# Nanobody variants against a thioredoxin-dependent peroxiredoxin

The target is a thioredoxin-dependent peroxiredoxin from Methanomassiliicoccales.

Target sequence: MARFEIGDVAPDFTLPSTNGRDFNLYKELEKGPVMVNFYVGDFGINCYNYLVKFIERYGEMADAGIRLIGVNPDSADSHKKWKERLNAPFDFLFDEDKKVSTEYDAIVGPGHMISGFTNRELYLVGKDKRIRYIWRADVPKTLPDFDEVLEGAKKGLALQF

Starting nanobody, numbered sequentially along the chain: EVQLVESGGGLVQPGGSLRLSCAASGFTISSYSMSWVRQAPGKGLEWIGRIRRDGATKYNPSLQSLVTISRDNSKNTLYLQMNSLRAEDTATYYCARQSSYNSYGFAYWGQGTTVTVSS

Here is the predicted structure of the unmutated complex.
Amino acid sequence: MARFEIGDVAPDFTLPSTNGRDFNLYKELEKGPVMVNFYVGDFGINCYNYLVKFIERYGEMADAGIRLIGVNPDSADSHKKWKERLNAPFDFLFDEDKKVSTEYDAIVGPGHMISGFTNRELYLVGKDKRIRYIWRADVPKTLPDFDEVLEGAKKGLALQF
Amino acid sequence: EVQLVESGGGLVQPGGSLRLSCAASGFTISSYSMSWVRQAPGKGLEWIGRIRRDGATKYNPSLQSLVTISRDNSKNTLYLQMNSLRAEDTATYYCARQSSYNSYGFAYWGQGTTVTVSS
Repeated sequence: MARFEIGDVAPDFTLPSTNGRDFNLYKELEKGPVMVNFYVGDFGINCYNYLVKFIERYGEMADAGIRLIGVNPDSADSHKKWKERLNAPFDFLFDEDKKVSTEYDAIVGPGHMISGFTNRELYLVGKDKRIRYIWRADVPKTLPDFDEVLEGAKKGLALQF
Repeated sequence: EVQLVESGGGLVQPGGSLRLSCAASGFTISSYSMSWVRQAPGKGLEWIGRIRRDGATKYNPSLQSLVTISRDNSKNTLYLQMNSLRAEDTATYYCARQSSYNSYGFAYWGQGTTVTVSS
């Protein structure tokens, strides 16, 4: 069974951020849609390869009104260094106790090579708090196609519920 | 390769009923979540509802009493039954497939079929 579906209300959360302030999802949604990016870990090659596309083409997401944030349980120090390494135009949230990742059902279960880590999952949440697009990795090396993600996100934001 | 072709639209009087069809090719409809969406002239896209792989349906609450989604897996065809039609139901109706096992947006859409509700 799917954990969340398009149209479901996304759970709210508050997490500390690399910008030095708390990020509250529902408050930030008042400014526009947010793409929540759960990912495995800082400094991983597959996470670098995935995120570099989103960094290089972030202007296209911003033009569509979409802000991206990264989420995993790595420390504040790790996220700060990671953001600097990537020269990322977006922030990273510290989910150190895995509460948000668990609530979004993004923790990899038993029987997978990355069991216990945060899976690569994208959740686009609209201003109405509803999920407008989802992408989930099914195996450790699967990365999304940026064009597919951007097009799916734009179409999802165009829907009324 | 993936194709969705809607049909069954046309002119109908208020209070009438209409069944739209969506013929799918290039994939098996029972393997994906399928949705109906509509766009009235000058309006945005409105989600009508979806049918999951297991057959469970969910509808936009504003339309729930007026619509029923079903499918015939042997014909690889999705249906939208609409009853008690009103002028405000005039729209182009699209079927859409959820993107893939990894991607749960609406990547594949049909060309649409137009329903006009007019006395």

All structures and binding outcomes here are computed rather than measured.

## The CDR3 loop

Q: Were the binder to carry N102S, how would it fare against the target?

A: Likely worse than the start, which remains our working design. Binder N102 rests against target W135 and hydrogen-bonds to the backbone of target R136. The mutant cannot be placed reliably, so we can only infer that serine is too small to cover this strand.

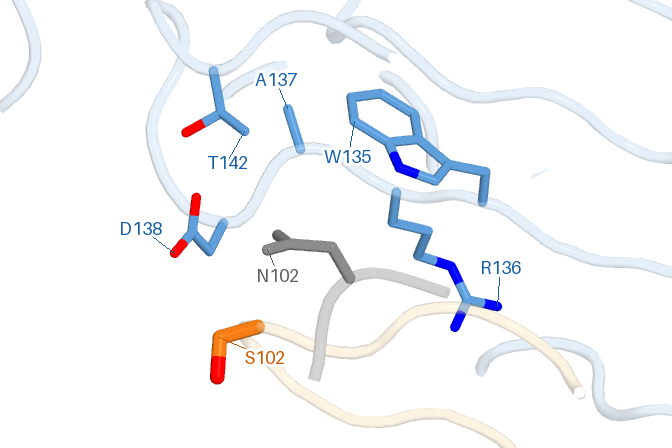
N102S near target W135, R136 and D138, with the old side chain gray, the new one orange and target residues blue. Each close-up shows one of several predicted models, with close polar atoms joined by dashes; the discussion ignores those that don't recur across predictions.

Q: Does predicted binding get worse or better with N102G?

A: Worse, most likely, so asparagine stays. Again no dependable pose emerges. Glycine has no side chain to lay against target W135, and it may also loosen the loop.

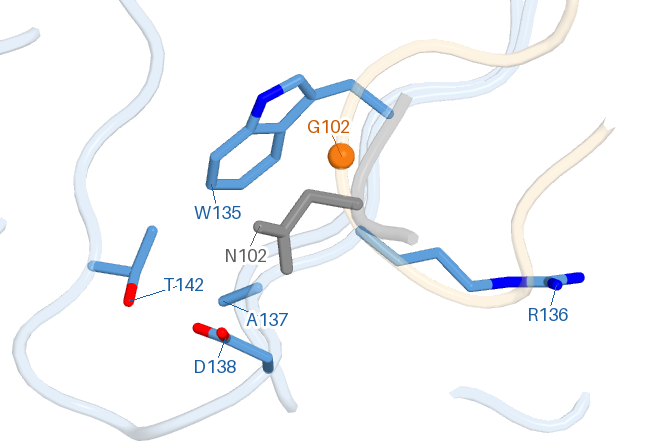
N102G beside target W135, R136 and D138.

Q: Is the F106D mutant predicted to bind more strongly?

A: No, it is predicted to bind far more weakly, and is dropped. Binder F106 leans on target L159. The mutant's placement is uncertain, but burying a charge against that leucine would plausibly be costly.

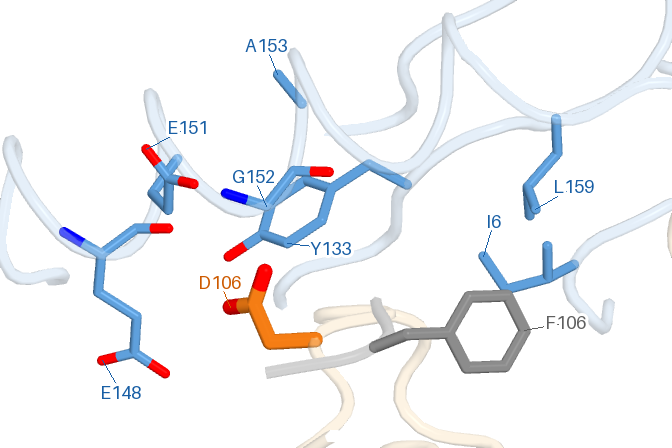
F106D laid onto the earlier design's pose, with target I6, Y133, E148 and L159 among the residues drawn.

Q: How would a binder carrying G105Y compare with the working design?

A: Likely better, and the substitution is kept. Glycine only grazes target Y133 and I134. Tyrosine lies against target Y133 and the helix residues E151, G152 and K155, and hydrogen-bonds to E151. Filling this space apparently outweighs the lost contact between binder W109 and target K155.

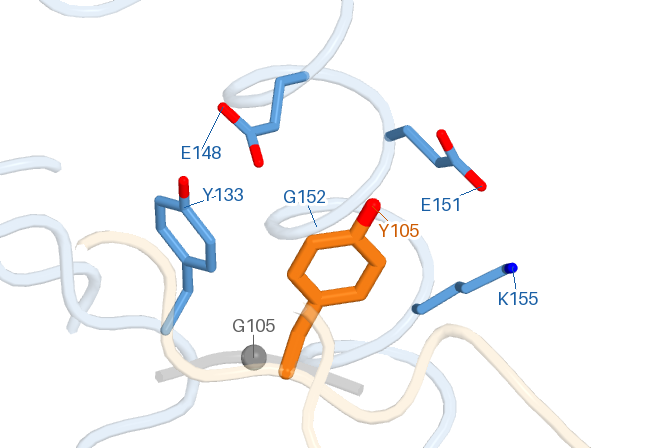
G105Y with target Y133, E151, G152 and K155.

Q: Does Y101G make modelled binding worse or better?

A: Better, most likely, so it joins G105Y in the working design. Neither residue holds a lasting contact with the target, so the contacts do not explain the gain. Perhaps glycine helps the loop settle.

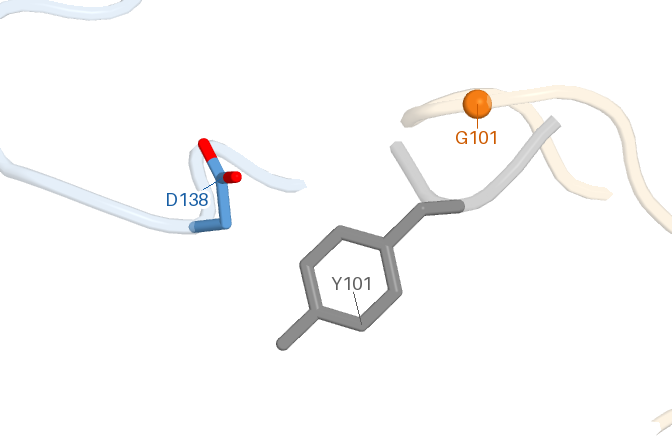
Y101G with target D138.

Q: Is Y105S expected to strengthen binding?

A: No, binding is expected to weaken, and tyrosine stays. Serine still meets target Y133 but no longer reaches G152 or K155, suggesting that the link to the helix matters. Binder L45 also loses a contact with target L159.

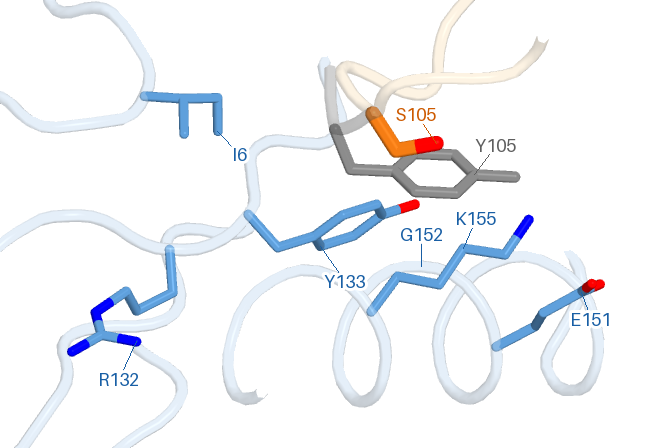
Y105S with target Y133, G152 and K155.

## CDR2 and the target's N-terminal loop

Q: Were the binder to carry A56I, how would it fare?

A: Likely on par with the working design, which keeps alanine. Neither side chain steadily engages the target, so the added hydrophobic bulk seems to have nothing to cover.

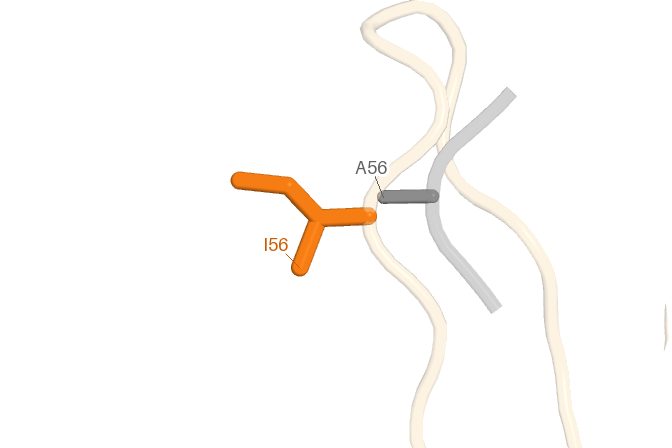
A56I, with no target residue close enough to be drawn.

Q: Does predicted binding get worse or better with R50N?

A: Worse, most likely, so arginine stays. Binder R50 forms a salt bridge with target E5, while the short, neutral asparagine merely brushes E5 and I6. Binder S33 gains a hydrogen bond to target E5 and binder R52 a salt bridge to target D8, but these apparently do not compensate. Binder L45 also slips off target L159.

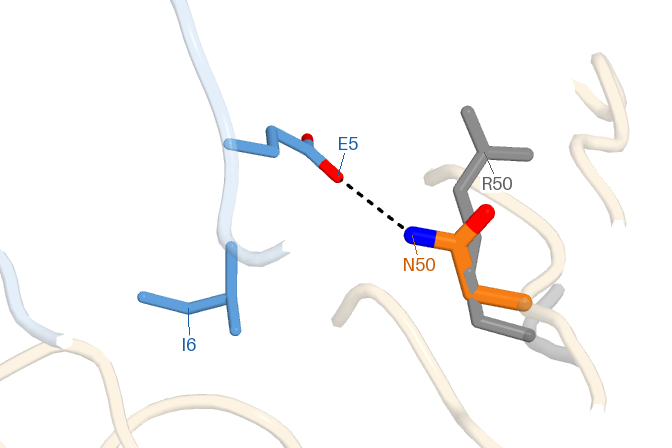
R50N with target E5 and I6.

## The target's strand and its surroundings

Q: Is the Y104G mutant predicted to bind more strongly?

A: No, the prediction is far weaker binding, and tyrosine is retained. In CDR3, Y104 nestles against target I6, I134 and R136. Glycine preserves the backbone hydrogen bond to I134 but none of that packing, and binder S103 stops resting on target E148. Backbone pairing alone seems insufficient here.

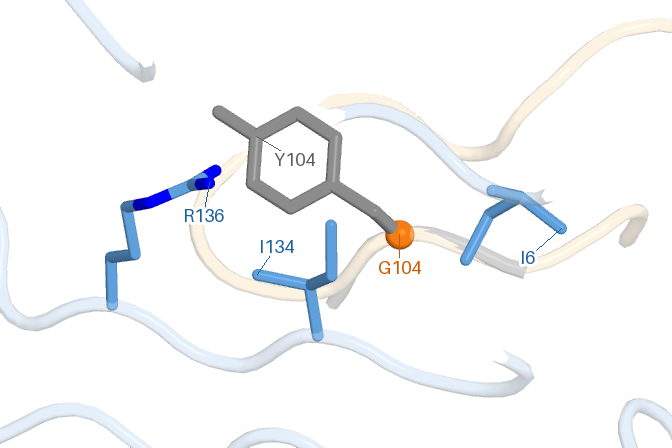
Y104G with target I6, I134 and R136.

Q: How would the binder fare with Y105M?

A: Likely far worse than the working design, which is unchanged. Methionine touches target Y133 but gives up G152 and K155. A flexible hydrophobic chain appears to be a poor replacement for a flat ring between strand and helix.

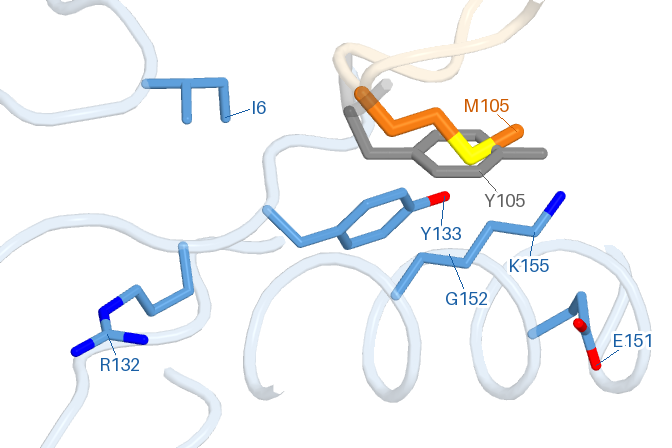
Y105M with target Y133, G152 and K155.

Q: Back in CDR2, does R52Y make modelled binding worse or better?

A: Much worse, most likely, so arginine remains. Both side chains lie against target E5, but only arginine forms a salt bridge with it. The missing charge probably matters more than the new hydrogen bond from binder R50 to the backbone of target I6.

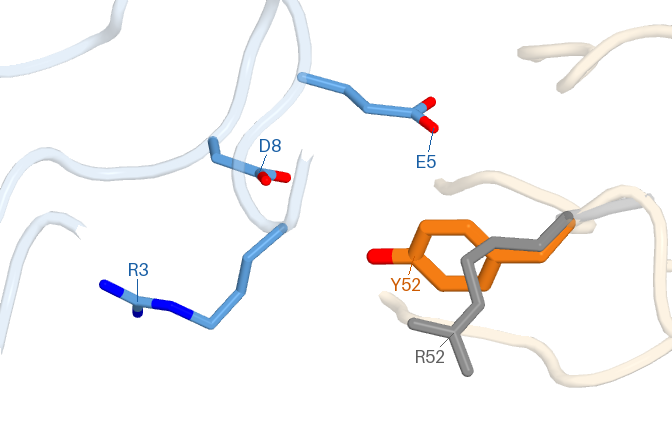
R52Y with target R3, E5 and D8, the old binder laid onto the new pose.

Q: Is N102P expected to tighten binding?

A: No, predicted binding is comparable, and proline is not adopted. It keeps the packing on target W135 and the backbone pairing with R136, and adds contact with T142. It loses asparagine's other contacts with target R136 and the hydrogen bond to D138.

Elsewhere, binder W109 reaches target L159, binder S103 loses its hydrogen bond to target E148, and binder Y104 leaves target I6 and R136. Set beside serine and glycine, proline suggests that covering W135 matters more than side-chain hydrogen bonds.

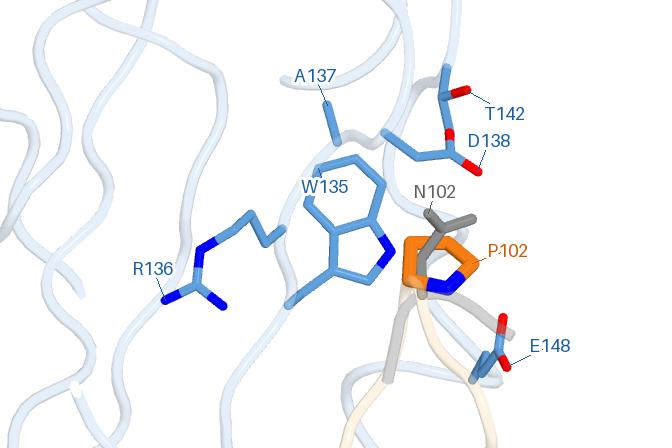
N102P with target W135, R136, D138 and T142.

## The binder's loops and framework face

Q: Were the binder to carry R50K, how would it compare?

A: Likely far worse, so R50 stays. Lysine keeps the positive charge, yet scarcely reaches target E5 and forms no salt bridge. Arginine's longer reach and forked tip may be what this site needs.

The framework contacts shift too. Binder V37 leaves target L159, and binder W47 loses its backbone bond to target Q160 and its packing on F161. New contacts, from binder L45 to target F161 and from binder K58 to target R3 and E5, seem not to repay the loss.

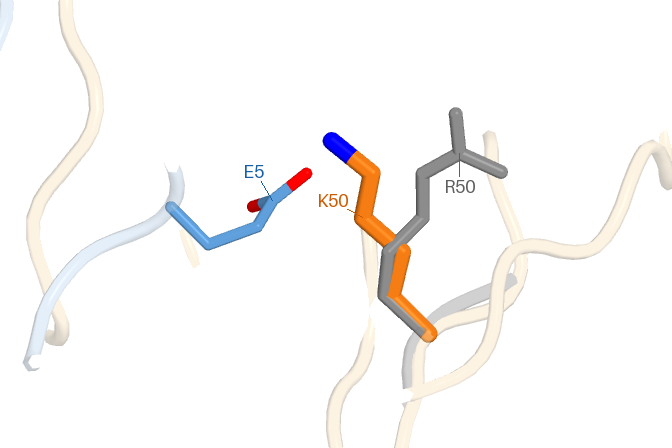
R50K with target E5, the old binder laid onto the new pose.

Q: Does predicted binding get worse or better with Y105A?

A: Far worse, most likely, and tyrosine stays. Like serine and methionine, alanine keeps contact with target Y133 but loses G152 and K155. Binder L45 also parts from target L159. The lost helix contact is a plausible common cause, though the contacts do not explain why serine suffers less.

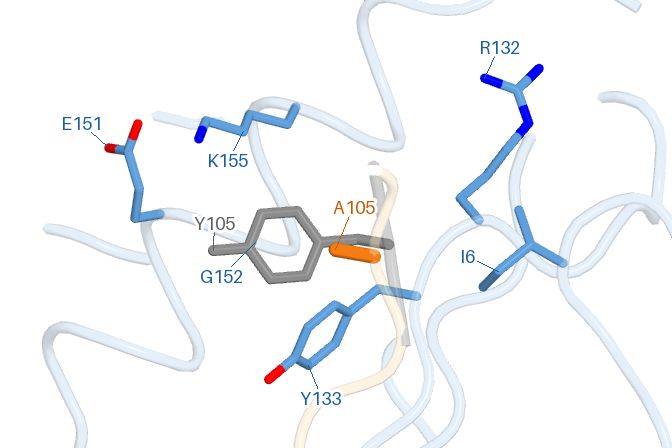
Y105A with target Y133, G152 and K155.

Q: Is the N102Y mutant predicted to bind more strongly?

A: No, it appears comparable, and asparagine is retained. Tyrosine covers target W135, D138 and T142 and preserves the backbone pairing with R136, but not asparagine's other hydrogen bonds. As with proline, packing seems to make up for them. Binder A107 gains a backbone hydrogen bond to target K155, while binder W109 replaces L45 and F106 against target L159.

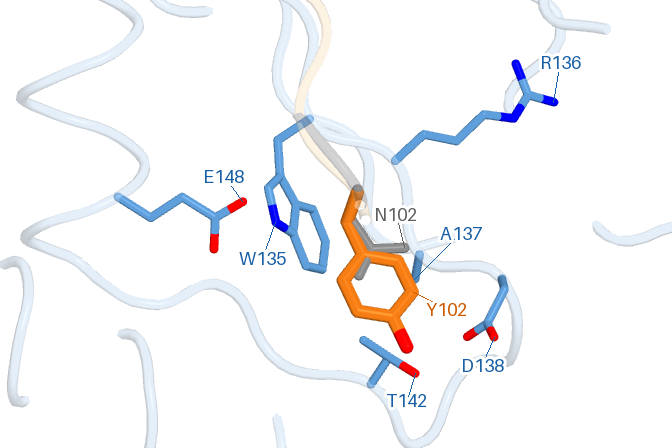
N102Y with target W135, R136, D138 and T142.

Q: How would a binder carrying F106L fare against the target?

A: Likely far better, and it becomes the working design. Phenylalanine touches target I6 and L159, whereas leucine touches only L159. Binder A107 gains a backbone hydrogen bond to target K155, and binder W109 takes over from L45 against target L159.

A smaller side chain that is still hydrophobic may let the loop sit more snugly. Similar neighbouring contacts arise with N102Y without a gain, however, so they cannot be the whole explanation.

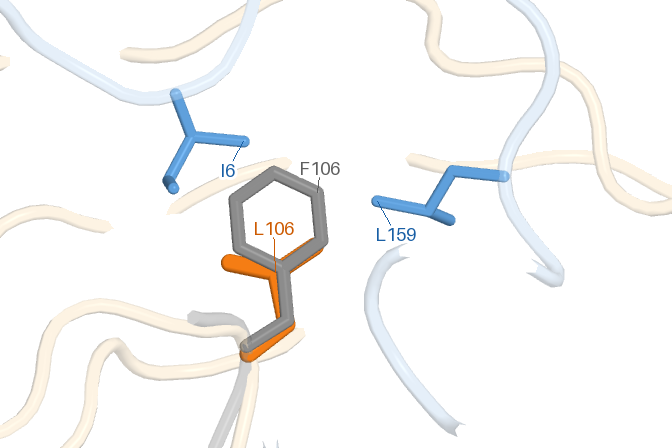
F106L with target I6 and L159.

## The whole interface

The best design carries Y101G/G105Y/F106L. It is predicted to bind far better than the start, and its interface is modelled with confidence.

Final sequence: EVQLVESGGGLVQPGGSLRLSCAASGFTISSYSMSWVRQAPGKGLEWIGRIRRDGATKYNPSLQSLVTISRDNSKNTLYLQMNSLRAEDTATYYCARQSSGNSYYLAYWGQGTTVTVSS

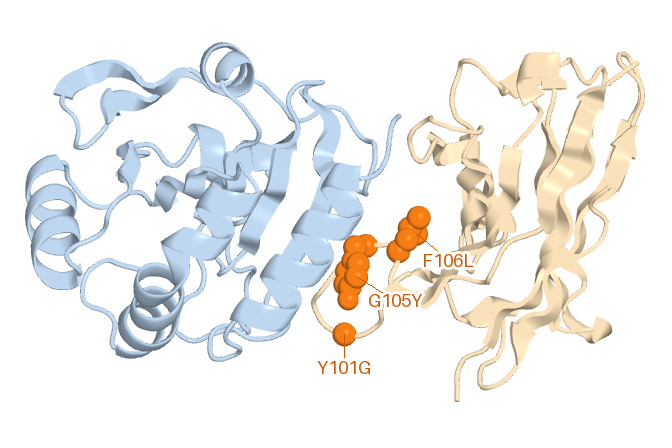
The final complex, with the target pale blue, the binder pale orange and the side chains that differ from the start as orange spheres.

Along the target's strand and neighbouring helix, the predictions favor tyrosines at binder positions 104 and 105. The first covers target I6, I134 and R136, and the second spans target Y133, G152 and K155. They favor leucine at binder 106 against target L159, and glycine at binder 101 despite its lack of steady contact. Binder 102 accepts asparagine, proline or tyrosine, all of which cover target W135 and pair with the backbone of R136.

Facing the target's acidic N-terminal loop, they favor arginine at binder 50 and 52. In the final model, binder R50 pairs with target E5, R52 rests on target M1, and K58 pairs with target D8. The binder's framework residues V37, L45, W47 and W109 hold the target's tail from L159 to F161, though no mutant tests them directly.

The predictions disfavor serine or glycine at binder 102, glycine at 104, small or flexible side chains at 105 and aspartate at 106. They also disfavor the replacements tried for either arginine, even lysine at 50, and find no benefit in isoleucine at 56.